The target is a DUF1828 domain-containing protein from Pseudomonadota, and the sequence used here may be a single domain of it. Its binding site combines a helix, a tryptophan on a strand and several loops, with hydrophobic side chains set among many acidic ones and a few arginines.

Target sequence: MMTNRTQVDLDDLIAAHEWVSCDGPFETAAYISRADGKIYWEGEGIEEELPADIEDGTLYIMVPHRREFDLGARLAIRFAADQLSGADYDQVRAIFGRRGAFARFEDLLDRRGRLQLWYDHQNQALIEALREWCEESGLELSQKRREP

The starting design, a 63-residue minibinder: QEMSPRERIEYARDTGKISKAEIIALFRELKQAGDKSLLVPFFRILRRVYNDDDDDDDDDADQ

Structure prediction before any mutation:
């Protein structure tokens, strides 16, 4: 056994990340056990108790909030540069100079038949950001095979 | 008159409204069912409903 990195399930981490990032009417948090990769959720509506030592950073690490990744306008502009005509790209650059940019961006993509491609791209960028975060944190991101 | 969890999530998306009590009820139902395929969409909709979502379109565009 060459690695002693704890494995964290990809689907569990995505769900926890979105929980932490929902910015709803109450505070949310989540913590990964460095010992076994289990994720503990904190927030209103969570009935399970946190481990008593949850504050020990040598034993647990907090799941990152979406603000720790730059997956908004920068990602959209790169996507547009790769996937759209020069005229449409110029329009995207203008869109991101004003408020309400993502709604207008998604409307443009929908008219160009690119909206689902954008959503797939966003999801893959998130997965890669989480994988890099895991590596920096001493964790290994894994995905269990789905069974029929 | 009973809506499925999916229908309740879609209603929140379409109306832009969901109460804190409904959030907690839906969350518990989705967790008990073990249906991870709906949790992530649900959390993403909450983010849109409960914050300006930075650059999302809003009522300013009607001006």
């Amino acid at each position: 056994m060459m690695t002693n990195r704890t494995q964290v399930d990809l689907d569990d981490l995505i769900a926890a990340h979105e929980w932490v990032s929902c910015d709803g009417p109450f505070e949310t948090a989540a913590y990964i056990s460095r010992a076994d990769g289990k994720i503990y959720w904190e927030g209103e509506g969570i009935e399970e108790e946190l481990p008593a030592d949850i504050e020990d950073g040598t034993l647990y690490i907090m799941v990152p909030h979406r603000r720790e990744f730059d997956l908004g306008a920068r990602l959209a502009i790169r996507f547009a540069a790769d996937q759209l005509s020069g005229a449409d790209y110029d329009q995207v650059r203008a869109i991101f100079g004003r408020r309400g940019a993502f709604a207008r961006f998604e409307d443009l993509l929908d008219r160009r038949g690119r909206l689902q491609l954008w959503y797939d791209h966003q999801n893959q960028a998130l997965i890669e950001a989480l994988r890099e975060w895991c590596e920096e944190s001493g964790l290994e991101l894994s995905q269990k095979r789905r069974e029929p | 008159q009973e809506m499925s969890p999916r229908e309740r999530i879609e209603y929140a998306r379409d109306t832009g409204k969901i109460s804190k009590a409904e959030i907690i009820a839906l969350f518990r139902e989705l967790k008990q069912a073990g249906d991870k395929s709906l949790l992530v969409p649900f959390f993403r909709i909450l983010r849109r409903v409960y914050n300006d979502d930075d650059d999302d379109d809003d009522d300013d565009a009607d001006q």

All structures and outcomes here are computed from modelled interfaces rather than measured. At the start, the binder's second helix lies against target W19, W41 and the loops around P25 and E44. Its third helix meets the target helix carrying E18 and C22, then gives way to an aspartate-rich tail. Each design is made from the running best, initially the starting design.

Following F43E+D57A, predicted binding to the target is reduced. Binder F43, on the third helix, rests against target E18, W19 and W41, while D57 in the tail has no lasting partner. The variant cannot be placed reliably, so its contacts are unknown. Replacing a ring that sits among tryptophans with a negative charge beside target E18 is the likelier problem, although the two changes are not tested apart. Neither is kept.

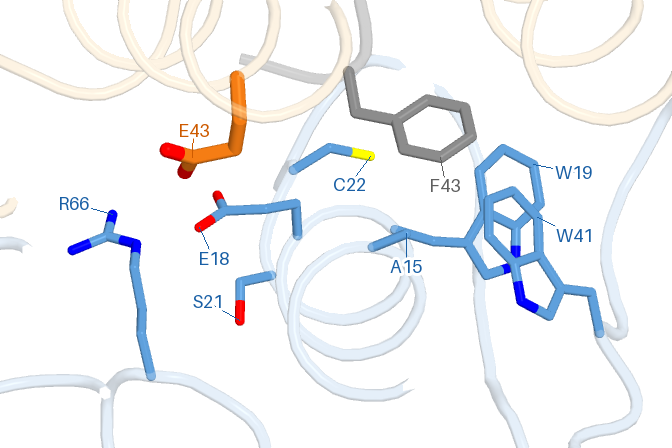
Binder F43E near target E18, W19 and W41, with the old side chain in gray, the new one in orange and target residues in blue. Only one of the repeated predictions is pictured each time, with dashes for its possible hydrogen bonds; the text follows the consensus of the predictions, so the two can differ.

Set the I24Y variant against the running best, and it is predicted to bind more weakly. On the second helix, binder I24 touches target E44. Tyrosine keeps that contact, adds a hydrogen bond to E44 and reaches target F26. Elsewhere, however, binder K20 loses its contact with F26 and its salt bridge to E44, and binder V40 loses target A15. The larger ring may be hard to accommodate between these loops, and isoleucine stays.

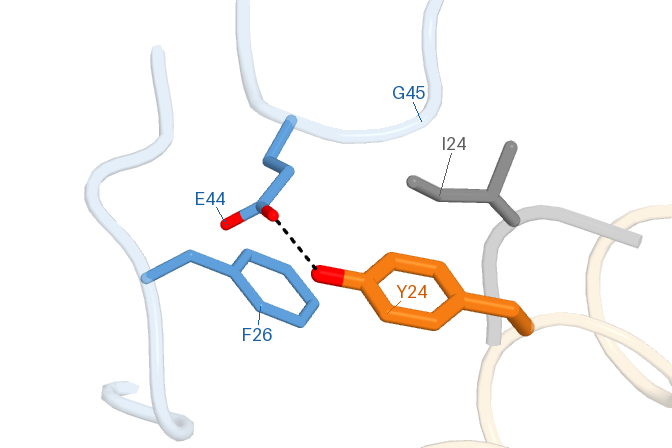
Binder I24Y beside target F26, E44 and G45.

What L46M+R47E does to modelled binding is weaken it greatly. Both positions lie on the third helix, where L46 only grazes target C22. Binder R47 contacts target C22 and R66 and forms a salt bridge with E18, at the price of sitting near the positive charge of R66. No dependable placement emerges for the variant. Glutamate might suit R66 but would probably repel E18, though the methionine could also contribute to the loss. Both changes are dropped.

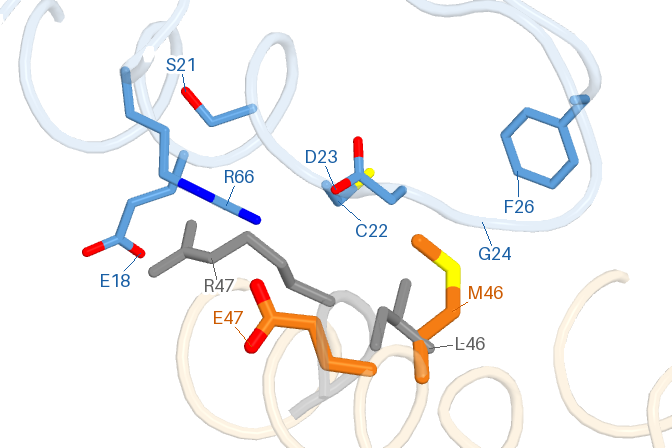
Binder L46M+R47E with target E18, C22, D23 and R66.

The R47H variant comes out as an improved binder in the prediction. Histidine keeps the contacts with target C22 and R66, giving up the salt bridge to E18 along with the close approach of two positive charges. Because histidine is shorter and mostly uncharged at neutral pH, it plausibly suits a spot flanked by both an acid and a base, where either charge would meet some repulsion. R47H is carried forward as the running best.

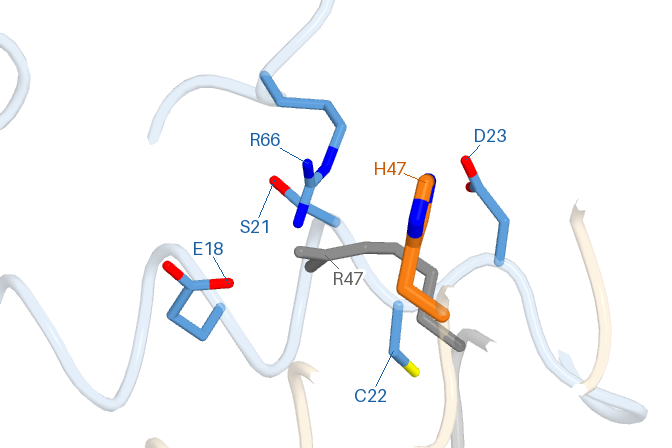
Binder R47H among target E18, C22, D23 and R66.

R44K, compared with the running best, is predicted to reduce affinity for the target. Binder R44, on the third helix, lies along target E18, forms a salt bridge with it and hydrogen bonds to target N123. Lysine still touches E18 but makes neither polar interaction. Positive charge alone seems insufficient here, probably because arginine's broad guanidinium group can span partners that lysine's single amino group cannot. Arginine is retained.

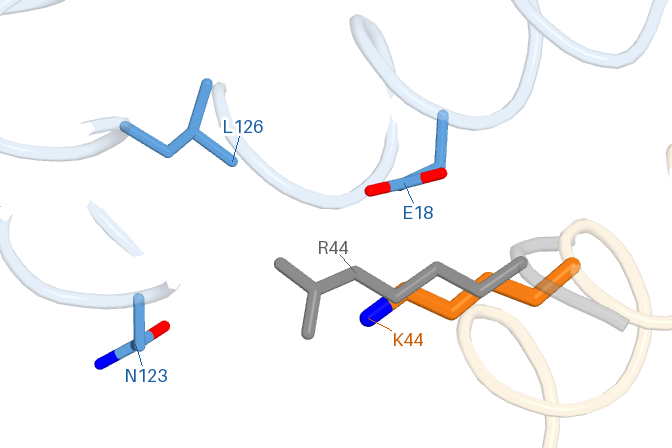
Binder R44K with target E18, N123 and L126.

Following F27L+K31R, computed binding to the target is greatly enhanced. On the second helix, binder F27 contacts target W19, W41, G45 and I46, and the smaller leucine keeps all but W41. At binder position 31, lysine only brushes W41, whereas arginine lies against W41 and I46 and forms a salt bridge with target E48. A salt bridge between binder K36 and target D12 is lost.

The leucine may leave room for arginine to cover the tryptophan and reach the acidic loop, but neither change can be credited alone. Both join R47H in the running best.

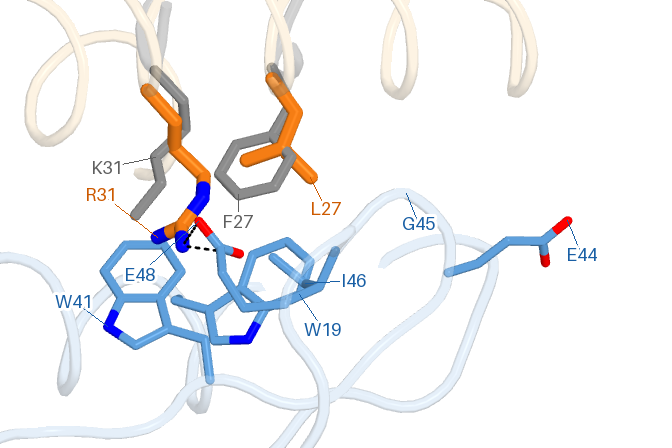
Binder F27L+K31R with target W19, W41, G45, I46 and E48.

On this new running best, the I24Y variant is again expected to bind more weakly. Binder I24 now touches target E44 and G45. Tyrosine exchanges the G45 contact for F26 and hydrogen bonds to E44. This time binder K20 loses nothing, so its earlier disruption cannot be the whole explanation. A compact side chain may simply fit this loop better, and the change is discarded.

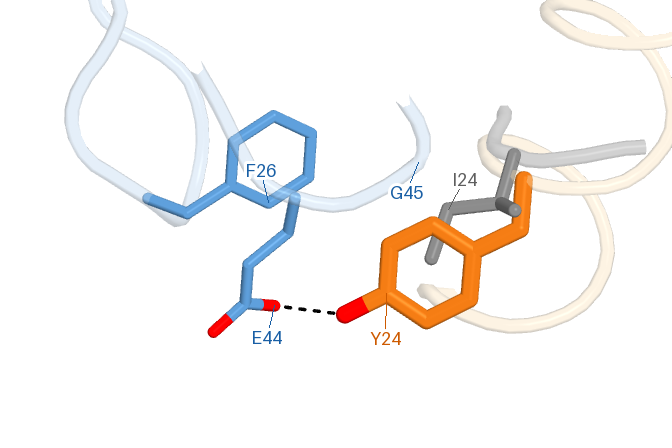
Binder I24Y with target F26, E44 and G45.

The predicted effect of I23L+I24Y is to weaken binding sharply. Binder I23, on the second helix, sits against target P25 and F26, but leucine reaches only P25. The tyrosine retains isoleucine's contacts with target E44 and G45, adding F26 and the hydrogen bond to E44. Since the loss is larger than with I24Y alone, isoleucine's branching at position 23 appears to matter for meeting F26, at least with tyrosine next door. Neither change is adopted.

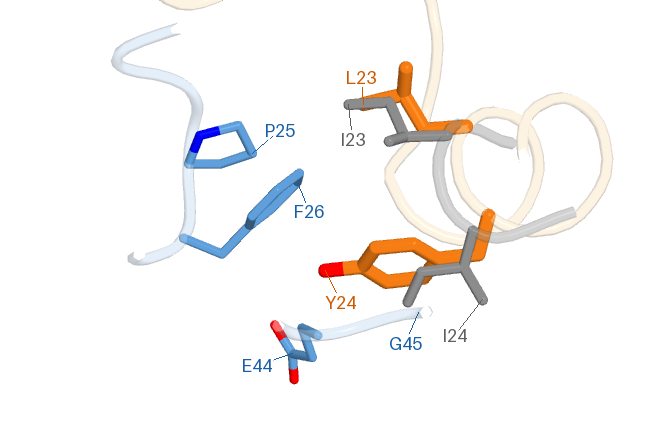
Binder I23L+I24Y beside target P25, F26, E44 and G45.

For the I24Y+D62A variant, the computed verdict is an impaired binder. Tyrosine once more adds target F26 and a hydrogen bond to E44 while keeping E44 and G45 in contact. In the tail, binder D62 has no regular partner, and alanine only skims target G97 and R98. The outcome resembles that of I24Y alone, suggesting that the tail change does little to offset it. The running best stands.

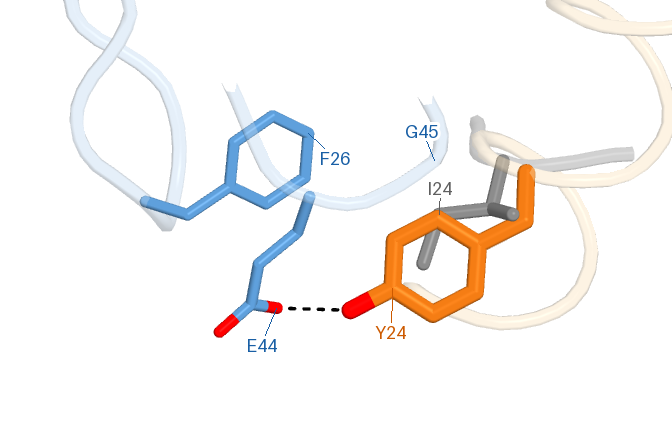
The binder's I24Y change near target F26, E44 and G45.

L46I+D53P, compared with the running best, is predicted to roughly preserve affinity. Isoleucine turns binder position 46's glancing touch on target C22 into a fuller contact. In the tail, D53 is only marginally in contact with target R99, and proline is just as marginal with R99 and G100. The salt bridge from binder K36 to target D12 returns. These gains apparently count for little, and the pair is not carried forward.

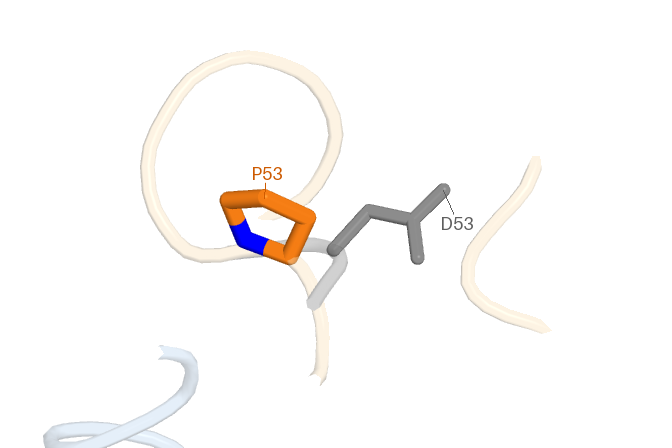
Binder D53P, with no target residue near enough to draw.

Following R48P, predicted binding is greatly reduced. Binder R48 forms a salt bridge with target E106, and the proline variant has no trustworthy placement. Proline removes the charge, and it also lacks the backbone hydrogen needed to continue a helix. The damage may therefore extend to the shape of the third helix and the neighboring residues it presents. R48 stays.

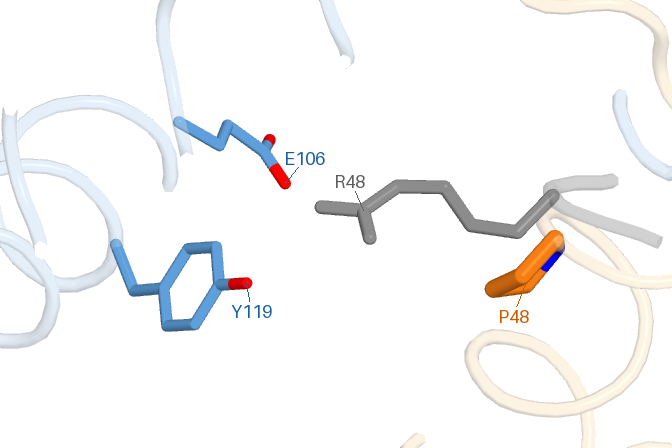
Binder R48P with target E106 and Y119.

Side by side, the D54G variant and the running best are expected to bind about the same. Binder D54, in the tail, touches target G100 and forms a salt bridge with R104, while glycine holds no consistent contact. A salt bridge on a presumably mobile, water-exposed tail may be worth little. With no clear gain, the change is left out.

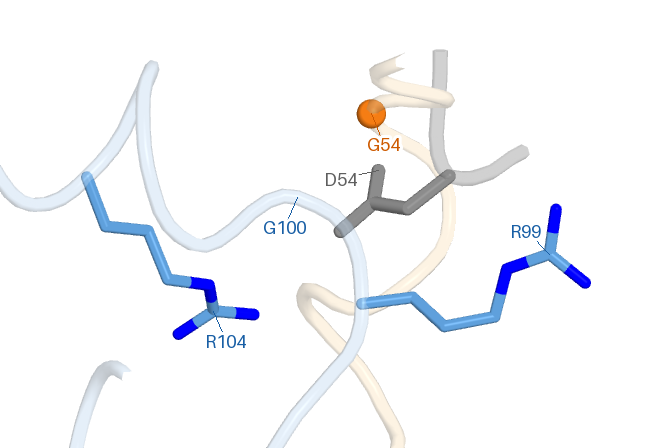
Binder D54G near target R99, G100 and R104.

What L46I alone does to modelled binding is leave it essentially as is. As it did alongside D53P, isoleucine meets target C22 more fully than leucine, and binder K36 regains its salt bridge to target D12. This suggests that the proline was not hiding a benefit in the earlier pair. Leucine remains.

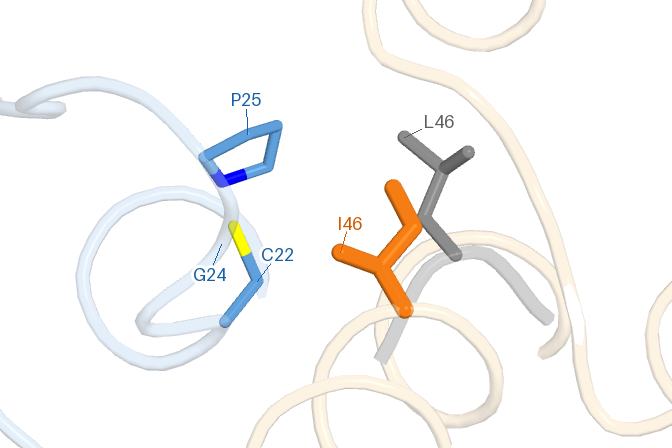
Binder L46I with target C22, G24 and P25.

The F43Y+R44Y variant is, by prediction, a severely impaired binder. In the running best, F43 nestles against target E18, W19 and W41, and R44 bonds to E18 and N123. The variant's position on the target is too uncertain to assign contacts. A hydroxyl at binder position 43 may be awkward to bury, and tyrosine at 44 cannot replace the salt bridge. Either or both could be responsible, and neither is kept.

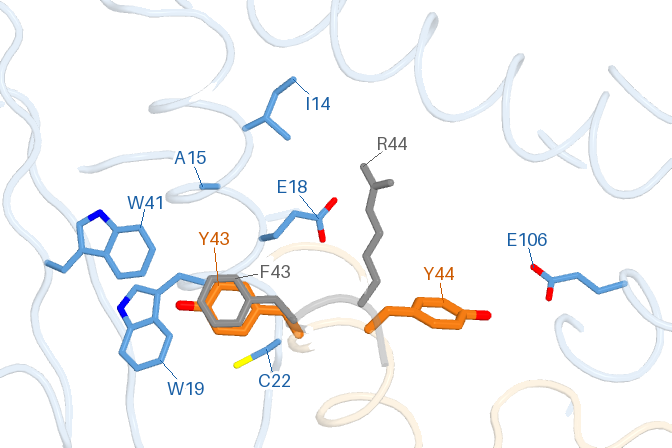
Binder F43Y+R44Y, laid onto the earlier design's pose, with target E18, W19, W41 and their neighbors.

I24D, compared with the running best, is predicted to reduce affinity by a large margin. Isoleucine's contacts with target E44 and G45 disappear, aspartate finds no stable partner, and the binder adopts a different pose. Repulsion from the target's acidic loop, together with the loss of hydrophobic surface, is a reasonable explanation. I24 is retained.

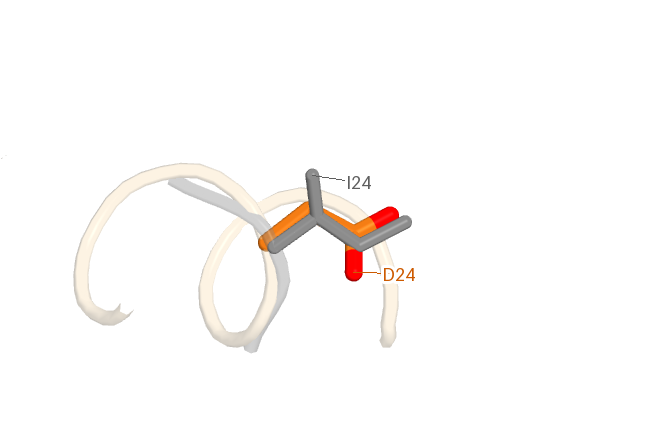
Binder I24D, with the old binder laid onto the new pose and no target residue close enough to draw.

Following A21S, computed binding is essentially unaltered. Binder position 21 is on the second helix, but neither alanine nor serine engages the target in a sustained way. Binder K20 loses its contact with target P25 at no evident cost. The running best keeps its alanine.

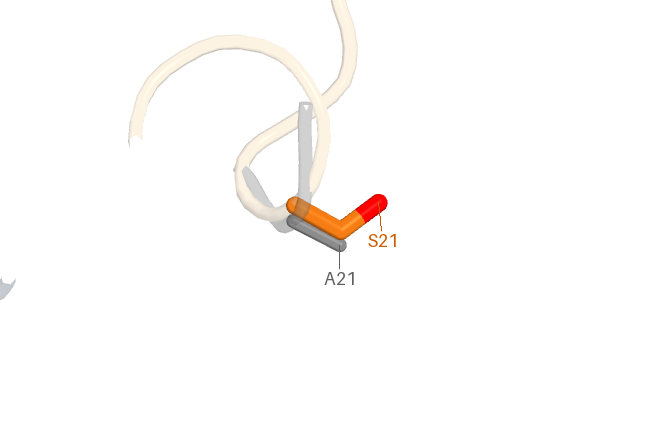
Binder A21S, with no target residue within drawing distance.

Matched against the running best, the K20R variant is predicted to bind about equally well. Binder K20, on the second helix, lies against target P25 and F26 and forms a salt bridge with E44. Arginine keeps that bridge, touches F26 and E44, and hydrogen bonds to the backbone of P25. Either long, positive side chain seems able to serve here, unlike at binder position 44. Lysine stays.

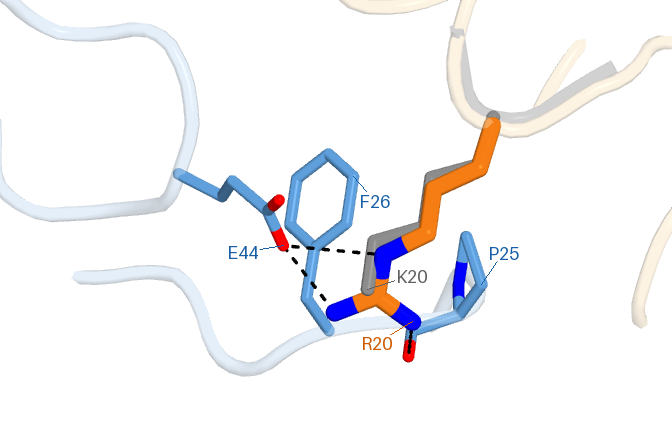
Binder K20R beside target P25, F26 and E44.

The expected effect of D53Y is to leave binding about where it is. Where the tail's aspartate only grazes target R99, tyrosine rests against it, and binder F43 and L46 both gain contact with target C22. The added contacts bring no clear benefit, for reasons the structure does not reveal, and the change is not kept.

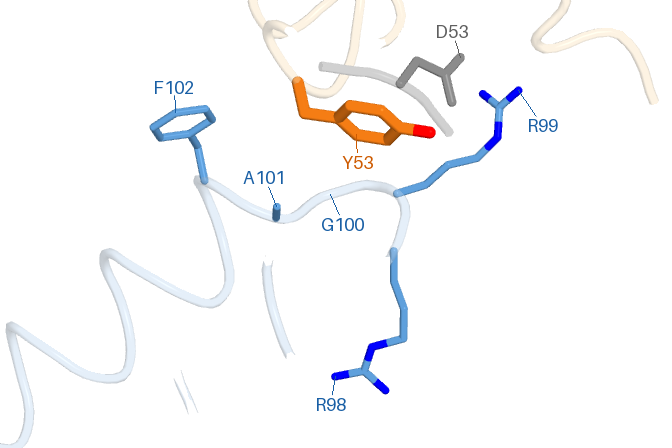
Binder D53Y, with the old binder laid onto the new pose, near target R98, R99, G100 and F102.

The best design overall is F27L+K31R+R47H, which has a confidently modelled interface and is predicted to bind far better than the start.

Final sequence: QEMSPRERIEYARDTGKISKAEIIALLRELRQAGDKSLLVPFFRILHRVYNDDDDDDDDDADQ

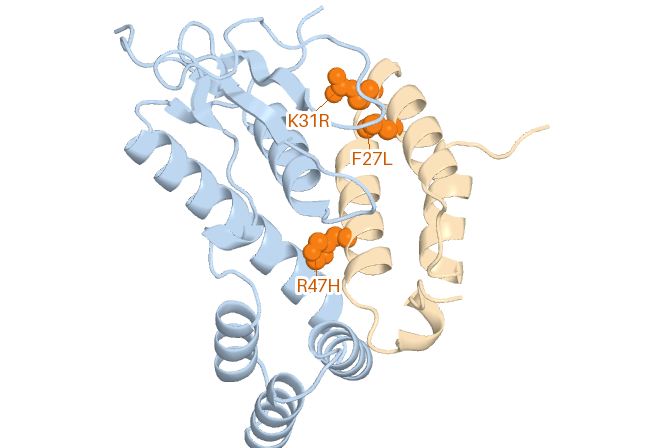
The whole final complex, with the target in pale blue, the binder in pale orange and the side chains of F27L+K31R+R47H as orange spheres.

On the binder's second helix, the predictions favor compact hydrophobic side chains bordered by positive ones. Binder I23 covers target P25 and F26, I24 meets E44 and G45, and L27 meets W19, G45 and I46. Around them, lysine or arginine at binder position 20 pairs with target E44, binder R28 with E47, and binder R31 with E48 while also covering W41. L27 and R31 are supported as a pair, and R28 by its modelled contact only.

On the third helix, the favored design keeps phenylalanine at 43 against the target's tryptophans, arginine at 44 for target E18 and N123, and arginine at 48 for target E106. Position 47, between target E18 and R66, does best with the largely neutral histidine among the residues tried. Binder V40, Y50 and N51 extend this surface but are untested.

The predictions argue against tyrosine or aspartate at binder position 24, lysine at 44 and proline at 48. Paired changes also cast doubt on leucine at 23, glutamate at 43 or 47, and tyrosines at 43 and 44. Changes in the tail and conservative swaps at 21 and 46 offer little. Above all, the predictions favor an intact pair of helices whose side chains match the target's local shape and charge, which matters more than adding contacts.